Designing a nanobody against a DUF4116 protein

The binder covers a largely helical surface of a DUF4116 domain-containing protein from Clostridioides difficile, where leucines and isoleucines lie among glutamates and lysines. All structures and outcomes here are computed: a prediction of the interface judges each design, and nothing is measured.

Target sequence: MLREDIDIDWIKEHPWDLKDAKVQTYEMCIESIKKDGLFLKDIRWDELDFNKEQINNLCLIAVKENGLALEYVKKQTEEICILAIKDSSYSFKYVKEQTPKICSIAVKEDIGALKYVENQTP

Starting nanobody: QVQLVESGGGSVQAGGSLRLSCAASGYTSDDITFGWFRQAPGKEREGVAALLVIIGNTYYADSVKGRFTVSLDNAKNTVYLQMNSLKPEDTALYYCAAKLDFLAGYLDPEGYDYWGQGTQVTVSA

Backbone model:
Amino acid sequence: MLREDIDIDWIKEHPWDLKDAKVQTYEMCIESIKKDGLFLKDIRWDELDFNKEQINNLCLIAVKENGLALEYVKKQTEEICILAIKDSSYSFKYVKEQTPKICSIAVKEDIGALKYVENQTP
Amino acid sequence: QVQLVESGGGSVQAGGSLRLSCAASGYTSDDITFGWFRQAPGKEREGVAALLVIIGNTYYADSVKGRFTVSLDNAKNTVYLQMNSLKPEDTALYYCAAKLDFLAGYLDPEGYDYWGQGTQVTVSA
Repeated sequence: MLREDIDIDWIKEHPWDLKDAKVQTYEMCIESIKKDGLFLKDIRWDELDFNKEQINNLCLIAVKENGLALEYVKKQTEEICILAIKDSSYSFKYVKEQTPKICSIAVKEDIGALKYVENQTP
Repeated sequence: QVQLVESGGGSVQAGGSLRLSCAASGYTSDDITFGWFRQAPGKEREGVAALLVIIGNTYYADSVKGRFTVSLDNAKNTVYLQMNSLKPEDTALYYCAAKLDFLAGYLDPEGYDYWGQGTQVTVSA
């Protein structure tokens, strides 16, 4: 049961409760993911009227906090991918489009990223 | 707290080059975005180039792509705008600007909180 009593003040003290909130405002999403980027997974995108810039900014904030949040990013931009990889090189395994620039950055951060490169060329 | 001081403006003939400098101080984090903006007489201020410091990405207005390059010298805390193949329509007052975040809207002047006083660039035919 989603809770109507969960508001912005509640989320500031209990960021993990975003998933249970009846209403998820943009500010509530920001406050939750600032505490743990993985709470990006708890945002109910289909119920929300966020514009493309708001969605992109939420994803940027989330991967800045925790690069592994990249797993939950539906529309990955170059900025989101690079920021995620710089926070955690392991996030490279979640990159959907492996451009030469993204691959180069990933290998520079951790040579072990080579095992996740789909089309290795010299 | 962020202070920005531009220099390097001047007059040049079409086809020439200039390099603008922006000495930046009063910030401690790479969560900063630098932008170059320009305003011609009777026109609105427009984004020219931006540098997203945290990941090193650069952004350019379509009108300057391939001609202008933004860069940062971390040792000097100085942002540069290298302007090549200058045209009379590049004539404007050029501003250095900064915002203390990494969020989208890199060429949007409304997103920037800190501004220099500007340096004039004049390109004669």

Numbering is sequential along each chain, without an antibody numbering scheme. Every substitution is in the binder and is compared with the working design, the best so far.

What happens when CDR2's Ile55, which rests against the target's Glu79, Ile82 and Leu83, changes to Pro? Computed binding goes down sharply, and no reliable complex emerges. Proline probably covers this greasy patch poorly, and its ring may also distort the loop.

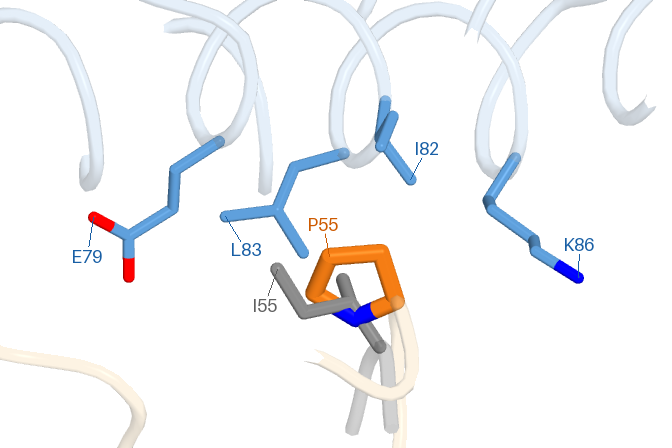
Ile55 to Pro beside target Glu79, Ile82, Leu83 and Lys86, with the old side chain gray, the new one orange and target residues blue. Here and below, any dashes link polar atoms that lie close in one sampled model; a bond that most other predictions lack is treated as absent in the text.

What about Ile55 to Leu, with Tyr59 to Leu and Ala104 to Gly? Besides the Ile55 contacts, this involves Tyr59's hydrogen bond to target Glu79 and Ala104's backbone bond to target Asn57. The design is strongly disfavored by the calculation, which cannot place it with confidence. Leucine lacks tyrosine's hydroxyl and glycine loosens a loop, but the causes cannot be separated.

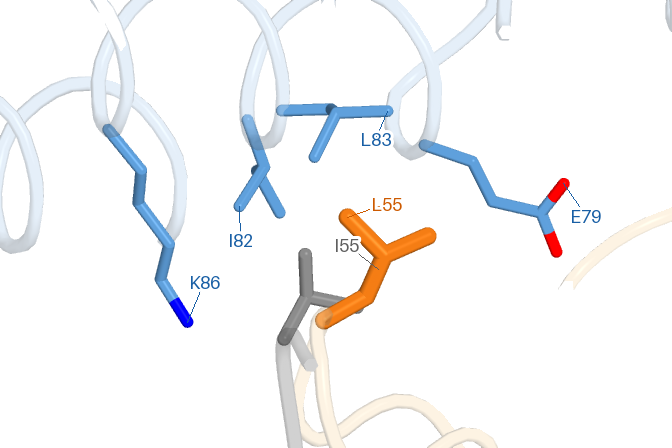
Ile55 to Leu near target Glu79, Ile82, Leu83 and Lys86.

How does Gly111 to Lys fare, at a CDR3 position with no lasting target contact? It is expected to enhance affinity and enters the working design. Lys111 forms a salt bridge with target Glu53, so the likely benefit is a long, positive side chain reaching an acid that glycine cannot.

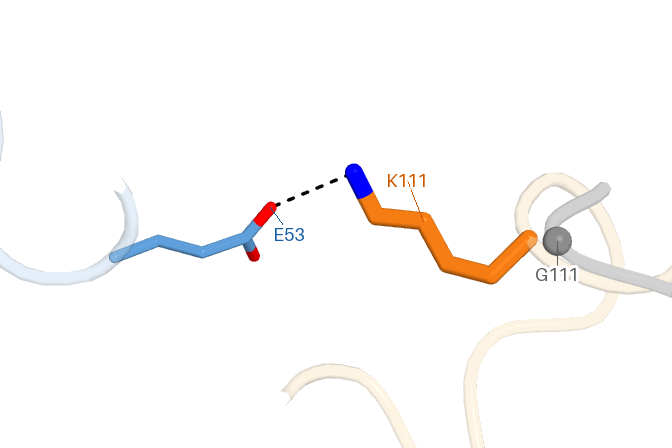
Gly111 to Lys with target Glu53.

What follows from Asp31 to Asn together with Tyr106 to Arg? Asp31 in CDR1 forms a salt bridge with target Lys64, while Tyr106 in CDR3 only grazes target Leu60 and Glu79. The pair underperforms badly in silico, leaving the binding position uncertain. Neutral asparagine cannot keep the salt bridge, though either substitution could be responsible.

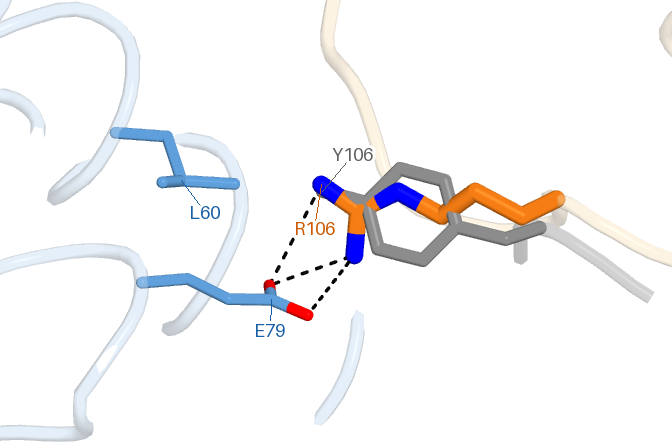
Tyr106 to Arg near target Leu60 and Glu79.

And Tyr106 to Met alone, given that light touch on the target? Computed binding drops steeply, with no dependable model of the complex. The contacts do not explain this. Tyrosine may support the shape of CDR3, which would also fit the arginine result.

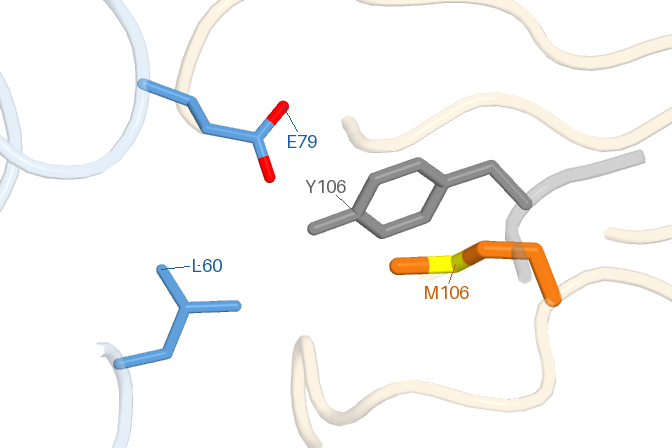
Tyr106 to Met near target Leu60 and Glu79.

What does Phe102 to Ile do, where the CDR3 ring lies against target Leu60, Ile61, Lys64 and Leu83? It is expected to reduce affinity. Ile102 keeps only the Lys64 contact, suggesting that a short, branched side chain cannot span this hydrophobic patch as a broad ring does.

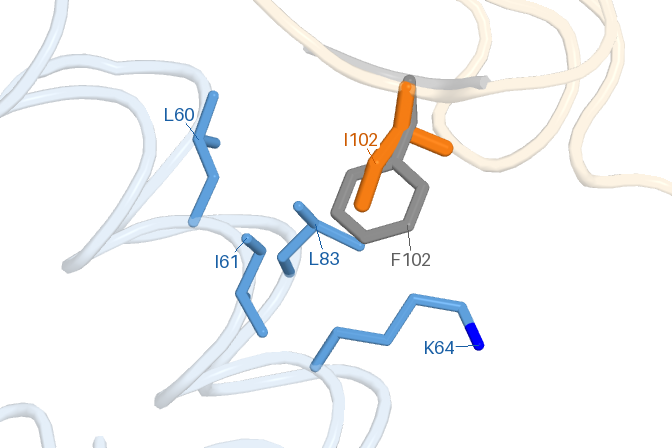
Phe102 to Ile among target Leu60, Ile61, Lys64 and Leu83.

How do Ile54 to Met and Lys111 to Phe work together? Ile54 in CDR2 leans on target Lys64 and Leu83, and Lys111 pairs with target Glu53. The calculation strongly disfavors the combination and settles on no convincing arrangement. Losing the charge pair plausibly hurts, and flexible methionine may add to the cost.

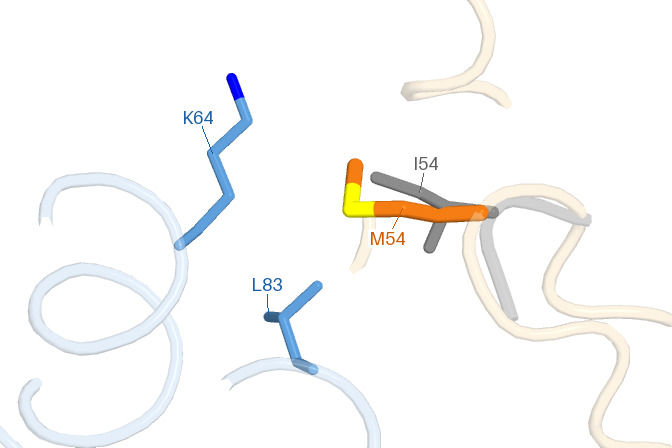
Ile54 to Met beside target Lys64 and Leu83.

What comes of Ile55 to Phe, with the isoleucine now touching target Glu79, Ile82, Leu83 and Lys86? A large reduction in affinity is expected, and the complex cannot be modelled reliably. Phenylalanine is hydrophobic too, so, taken with proline, it suggests that this site depends on isoleucine's particular shape.

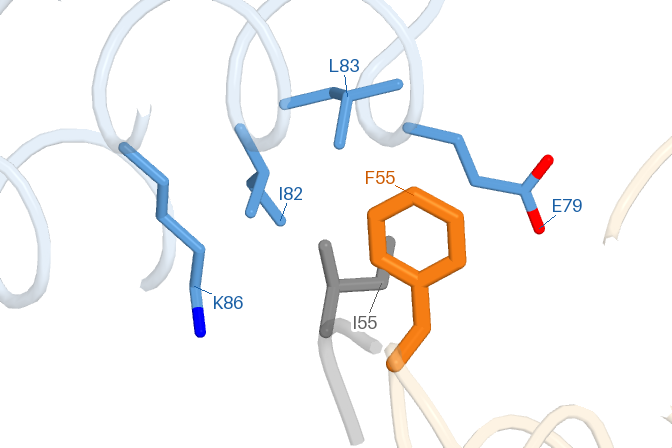
Ile55 to Phe near target Glu79, Ile82, Leu83 and Lys86.

What if the binder takes Leu52 to Ser, Asn57 to Leu and Ala104 to Val? Leu52 skims target Glu79, the binder's Asn57 hydrogen-bonds to target Glu78 and Lys101, and Ala104's backbone bonds to the target's own Asn57. Computed binding goes up greatly, and all three join the working design.

Ser52 makes no lasting contact, Leu57 lies along target Glu78, Glu79 and Ile82, and Val104 keeps the backbone bond while reaching target Glu53. The binder's Ile54 gains a backbone hydrogen bond to target Lys86 as Ile55 loses touch with it. More buried nonpolar surface may explain the gain, though no single substitution can be credited.

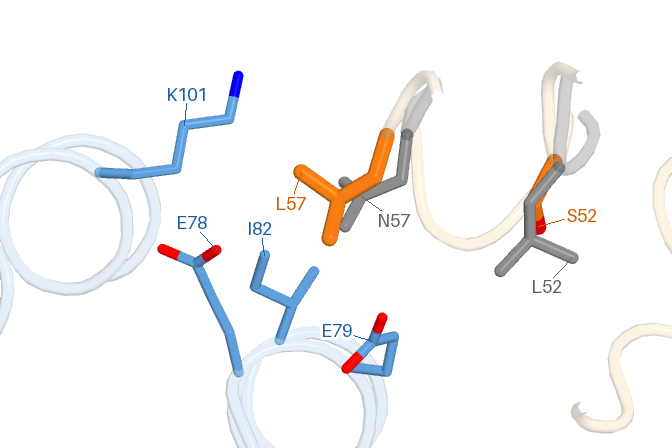
Asn57 to Leu and Leu52 to Ser, with target Glu78, Glu79, Ile82 and Lys101.

Where do Gly56 to Glu and Val104 to Tyr lead? Gly56 brushes target Lys86 and Lys101, while Val104 meets target Glu53 and bonds to target Asn57. This design outperforms the working design in silico and replaces it. Glu56 forms salt bridges with target Lys86 and Lys108 and a backbone hydrogen bond to Lys101. Tyr104 keeps its backbone bond, spreads over target Asn56, Asn57, Leu60 and Glu79, and hydrogen-bonds to Thr77 and Glu79. An acid among lysines and a hydroxyl-bearing ring on a partly polar surface could both contribute.

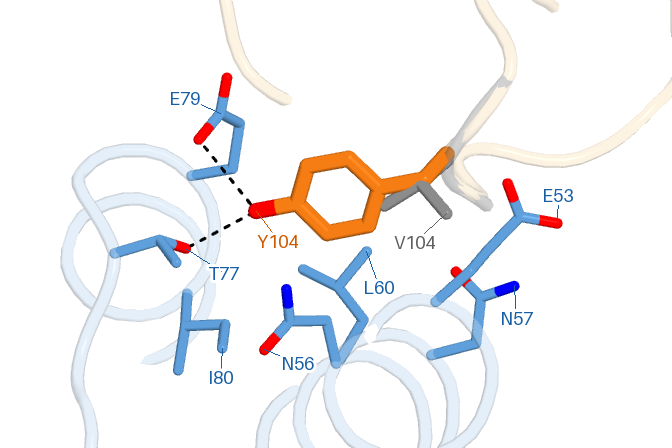
Val104 to Tyr with target Asn56, Asn57, Leu60, Thr77 and Glu79.

What is the effect of Phe102 to Tyr, on the patch formed by target Leu60, Ile61, Lys64 and Leu83? Computed binding is about unchanged, so phenylalanine stays. Tyrosine touches the same residues, suggesting that the ring does the work and the hydroxyl adds little.

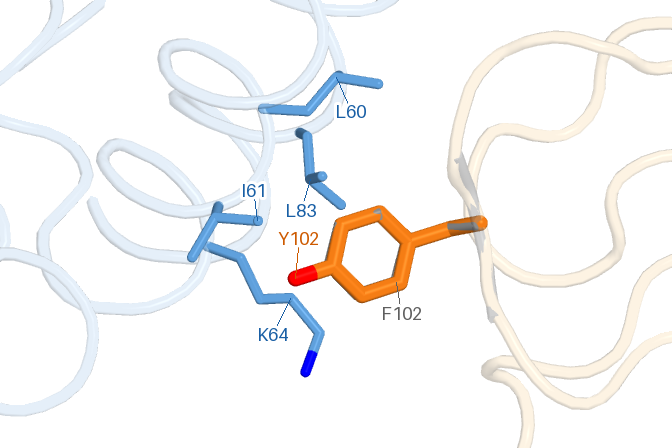
Phe102 to Tyr among target Leu60, Ile61, Lys64 and Leu83.

How about Phe102 to His with Tyr104 to Leu, replacing the ring on that patch and the one bonded to target Thr77 and Glu79? The design underperforms by a wide margin in silico. His102 hydrogen-bonds to the target's Leu60 backbone but loses Ile61. Leu104 reaches target Glu53 but gives up Thr77 and Glu79, and the binder's Leu103 slips off Leu60. The new contacts apparently cannot repay these combined losses.

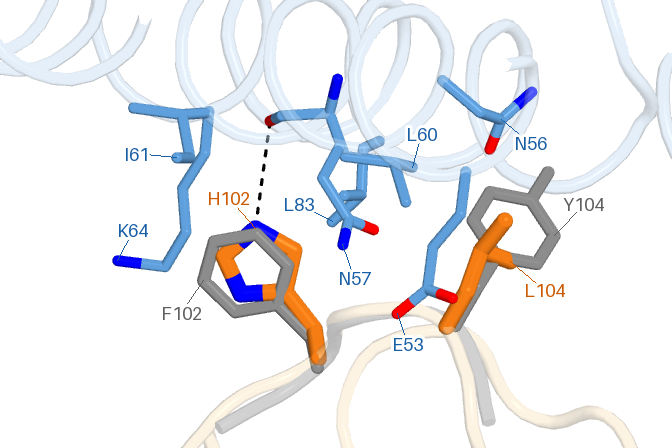
Tyr104 to Leu and Phe102 to His, with target Glu53, Asn57, Leu60, Ile61 and Leu83.

What results from Ile55 to His and Leu103 to Glu? Ile55 now contacts target Glu79 and Ile82, and Leu103 sits against target Asn57, Leu60 and Ile61. Computed binding falls heavily, and the binder's placement becomes unclear. Both substitutions put polar groups against greasy surface, where shedding water is probably costly.

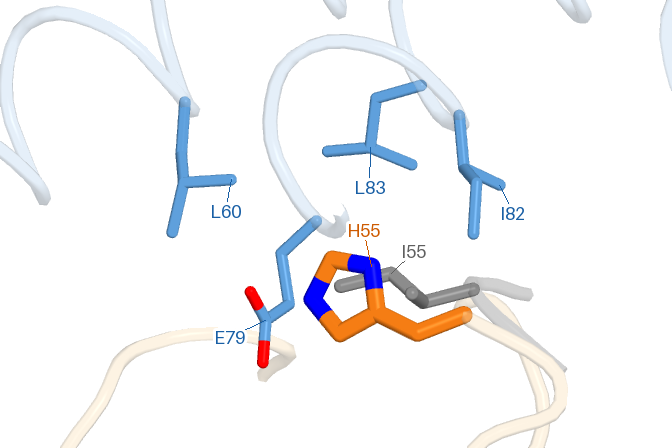
Ile55 to His near target Leu60, Glu79, Ile82 and Leu83.

What does Tyr59 to Gly change, given that this CDR2 tyrosine both rests on and hydrogen-bonds to target Glu79? It is expected to reduce affinity greatly. Gly59 has no stable contact, and the binder's Leu57 loses target Glu78. The tyrosine therefore seems to hold Glu79 while also bracing its neighbor in the loop.

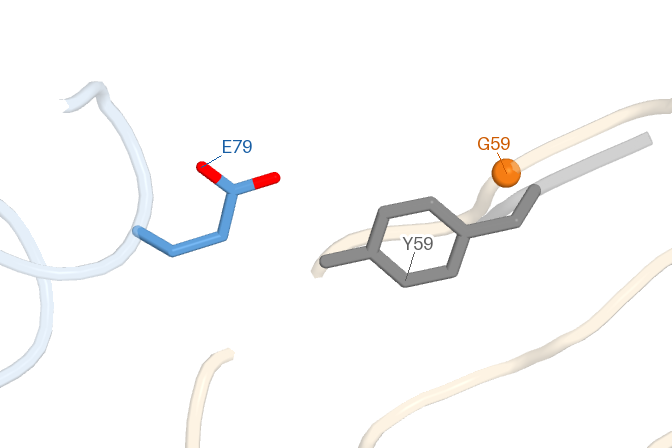
Tyr59 to Gly with target Glu79.

How does the binder respond to Phe102 to Met and Tyr104 to Arg, at the rings that both touch target Leu60? The pair is heavily disfavored by the calculation, and no trustworthy complex forms. Arginine could in principle pair with target Glu79, but two flexible chains may fit less well than two flat rings.

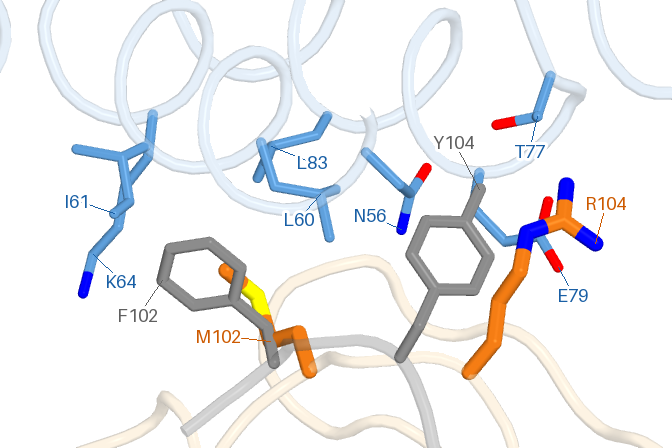
Tyr104 to Arg and Phe102 to Met, with target Leu60, Ile61, Lys64, Thr77 and Glu79.

What about Ile54 to Val, where isoleucine meets target Lys64 and Leu83, plus Tyr104 to Thr, where tyrosine stretches from target Asn56 to Glu79? Computed binding goes down. Val54 loses Lys64, although Ile55 regains Leu83. Thr104 touches target Asn56 and adds a hydrogen bond to target Asn57, but misses Leu60, Thr77 and Glu79. Shorter reach at either position could account for the decline.

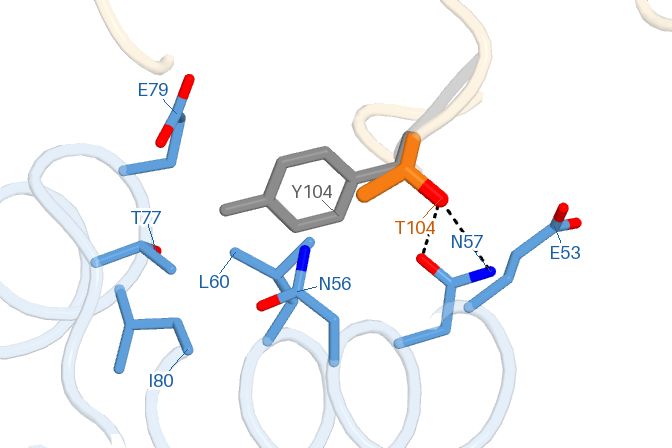
Tyr104 to Thr with target Asn56, Asn57, Leu60, Thr77 and Glu79.

How do Ile55 to Lys, Phe102 to Trp and Tyr106 to Arg combine? The original residues meet target Ile82, the Leu60 patch and the edge of Glu79, respectively. The design underperforms severely in silico, without a credible binding position. Substitutions at positions 55 and 106 are already costly alone, so this says little about tryptophan.

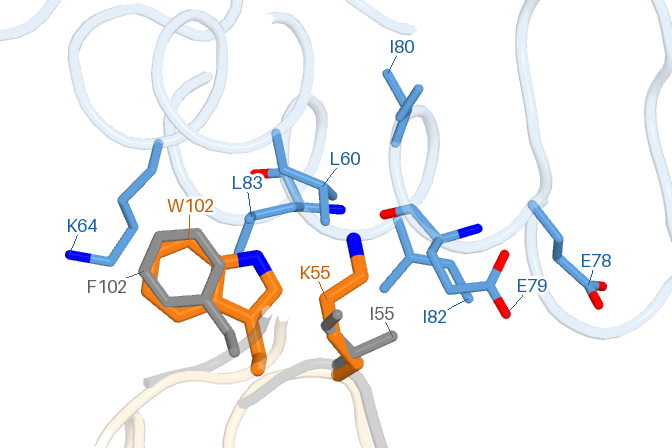
Phe102 to Trp and Ile55 to Lys, laid onto the earlier design's pose, near target Leu60, Lys64, Glu79, Ile82 and Leu83.

What happens with Leu57 to Ser, Tyr104 to Phe and Gly105 to Ile? Leu57 covers target Glu78, Glu79, Ile82 and Lys101, Tyr104 bonds to target Thr77 and Glu79, and Gly105 just reaches target Glu53. A much lower affinity is expected. Ser57 has only a hydrogen bond to Lys101, Phe104 retains only its backbone bond, and Ile105 leans on Glu53. Tyrosine's hydroxyl may be what seats its ring, though the other substitutions cloud that inference.

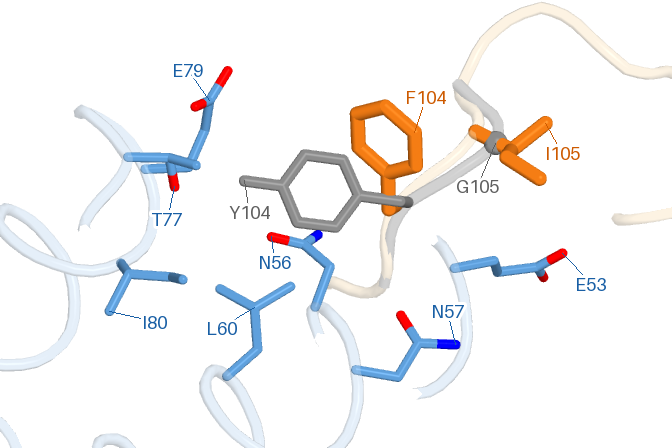
Tyr104 to Phe and Gly105 to Ile, with target Glu53, Asn57, Leu60, Thr77 and Glu79.

The best design overall carries Leu52 to Ser, Gly56 to Glu, Asn57 to Leu, Ala104 to Tyr and Gly111 to Lys. It far outperforms the start in silico, with a confidently predicted interface.

Final nanobody: QVQLVESGGGSVQAGGSLRLSCAASGYTSDDITFGWFRQAPGKEREGVAALSVIIELTYYADSVKGRFTVSLDNAKNTVYLQMNSLKPEDTALYYCAAKLDFLYGYLDPEKYDYWGQGTQVTVSA

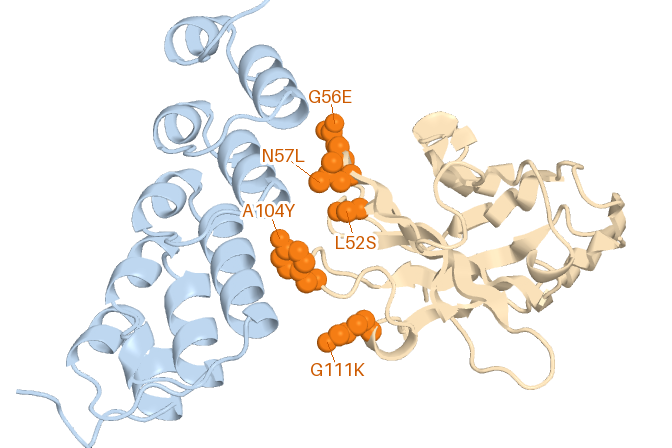
The final complex, with the target pale blue, the binder pale orange and side chains that differ from the start as orange spheres.

What does this target want from a binder? The predictions favor a hydrophobic center, with Phe or Tyr at binder position 102 over target Leu60, Ile61 and Leu83, and isoleucine at 55 against target Ile82. The binder's Ile54, Leu57 and Leu103 extend that cover, while its Tyr59 and Tyr104 hydrogen-bond to target Glu79. Around the center they favor complementary charges: binder Lys111 facing Glu53, Asp31 facing Lys64, and Glu56 facing Lys86 and Lys108.

The calculations argue against replacing the binder's Ile55, stripping the ring from position 59 or 102, or disturbing Tyr106 despite its slight contact. With less certainty, because those substitutions come in groups, they also discourage polar side chains on the greasy patch, breaking the charge pairs and giving up Tyr104.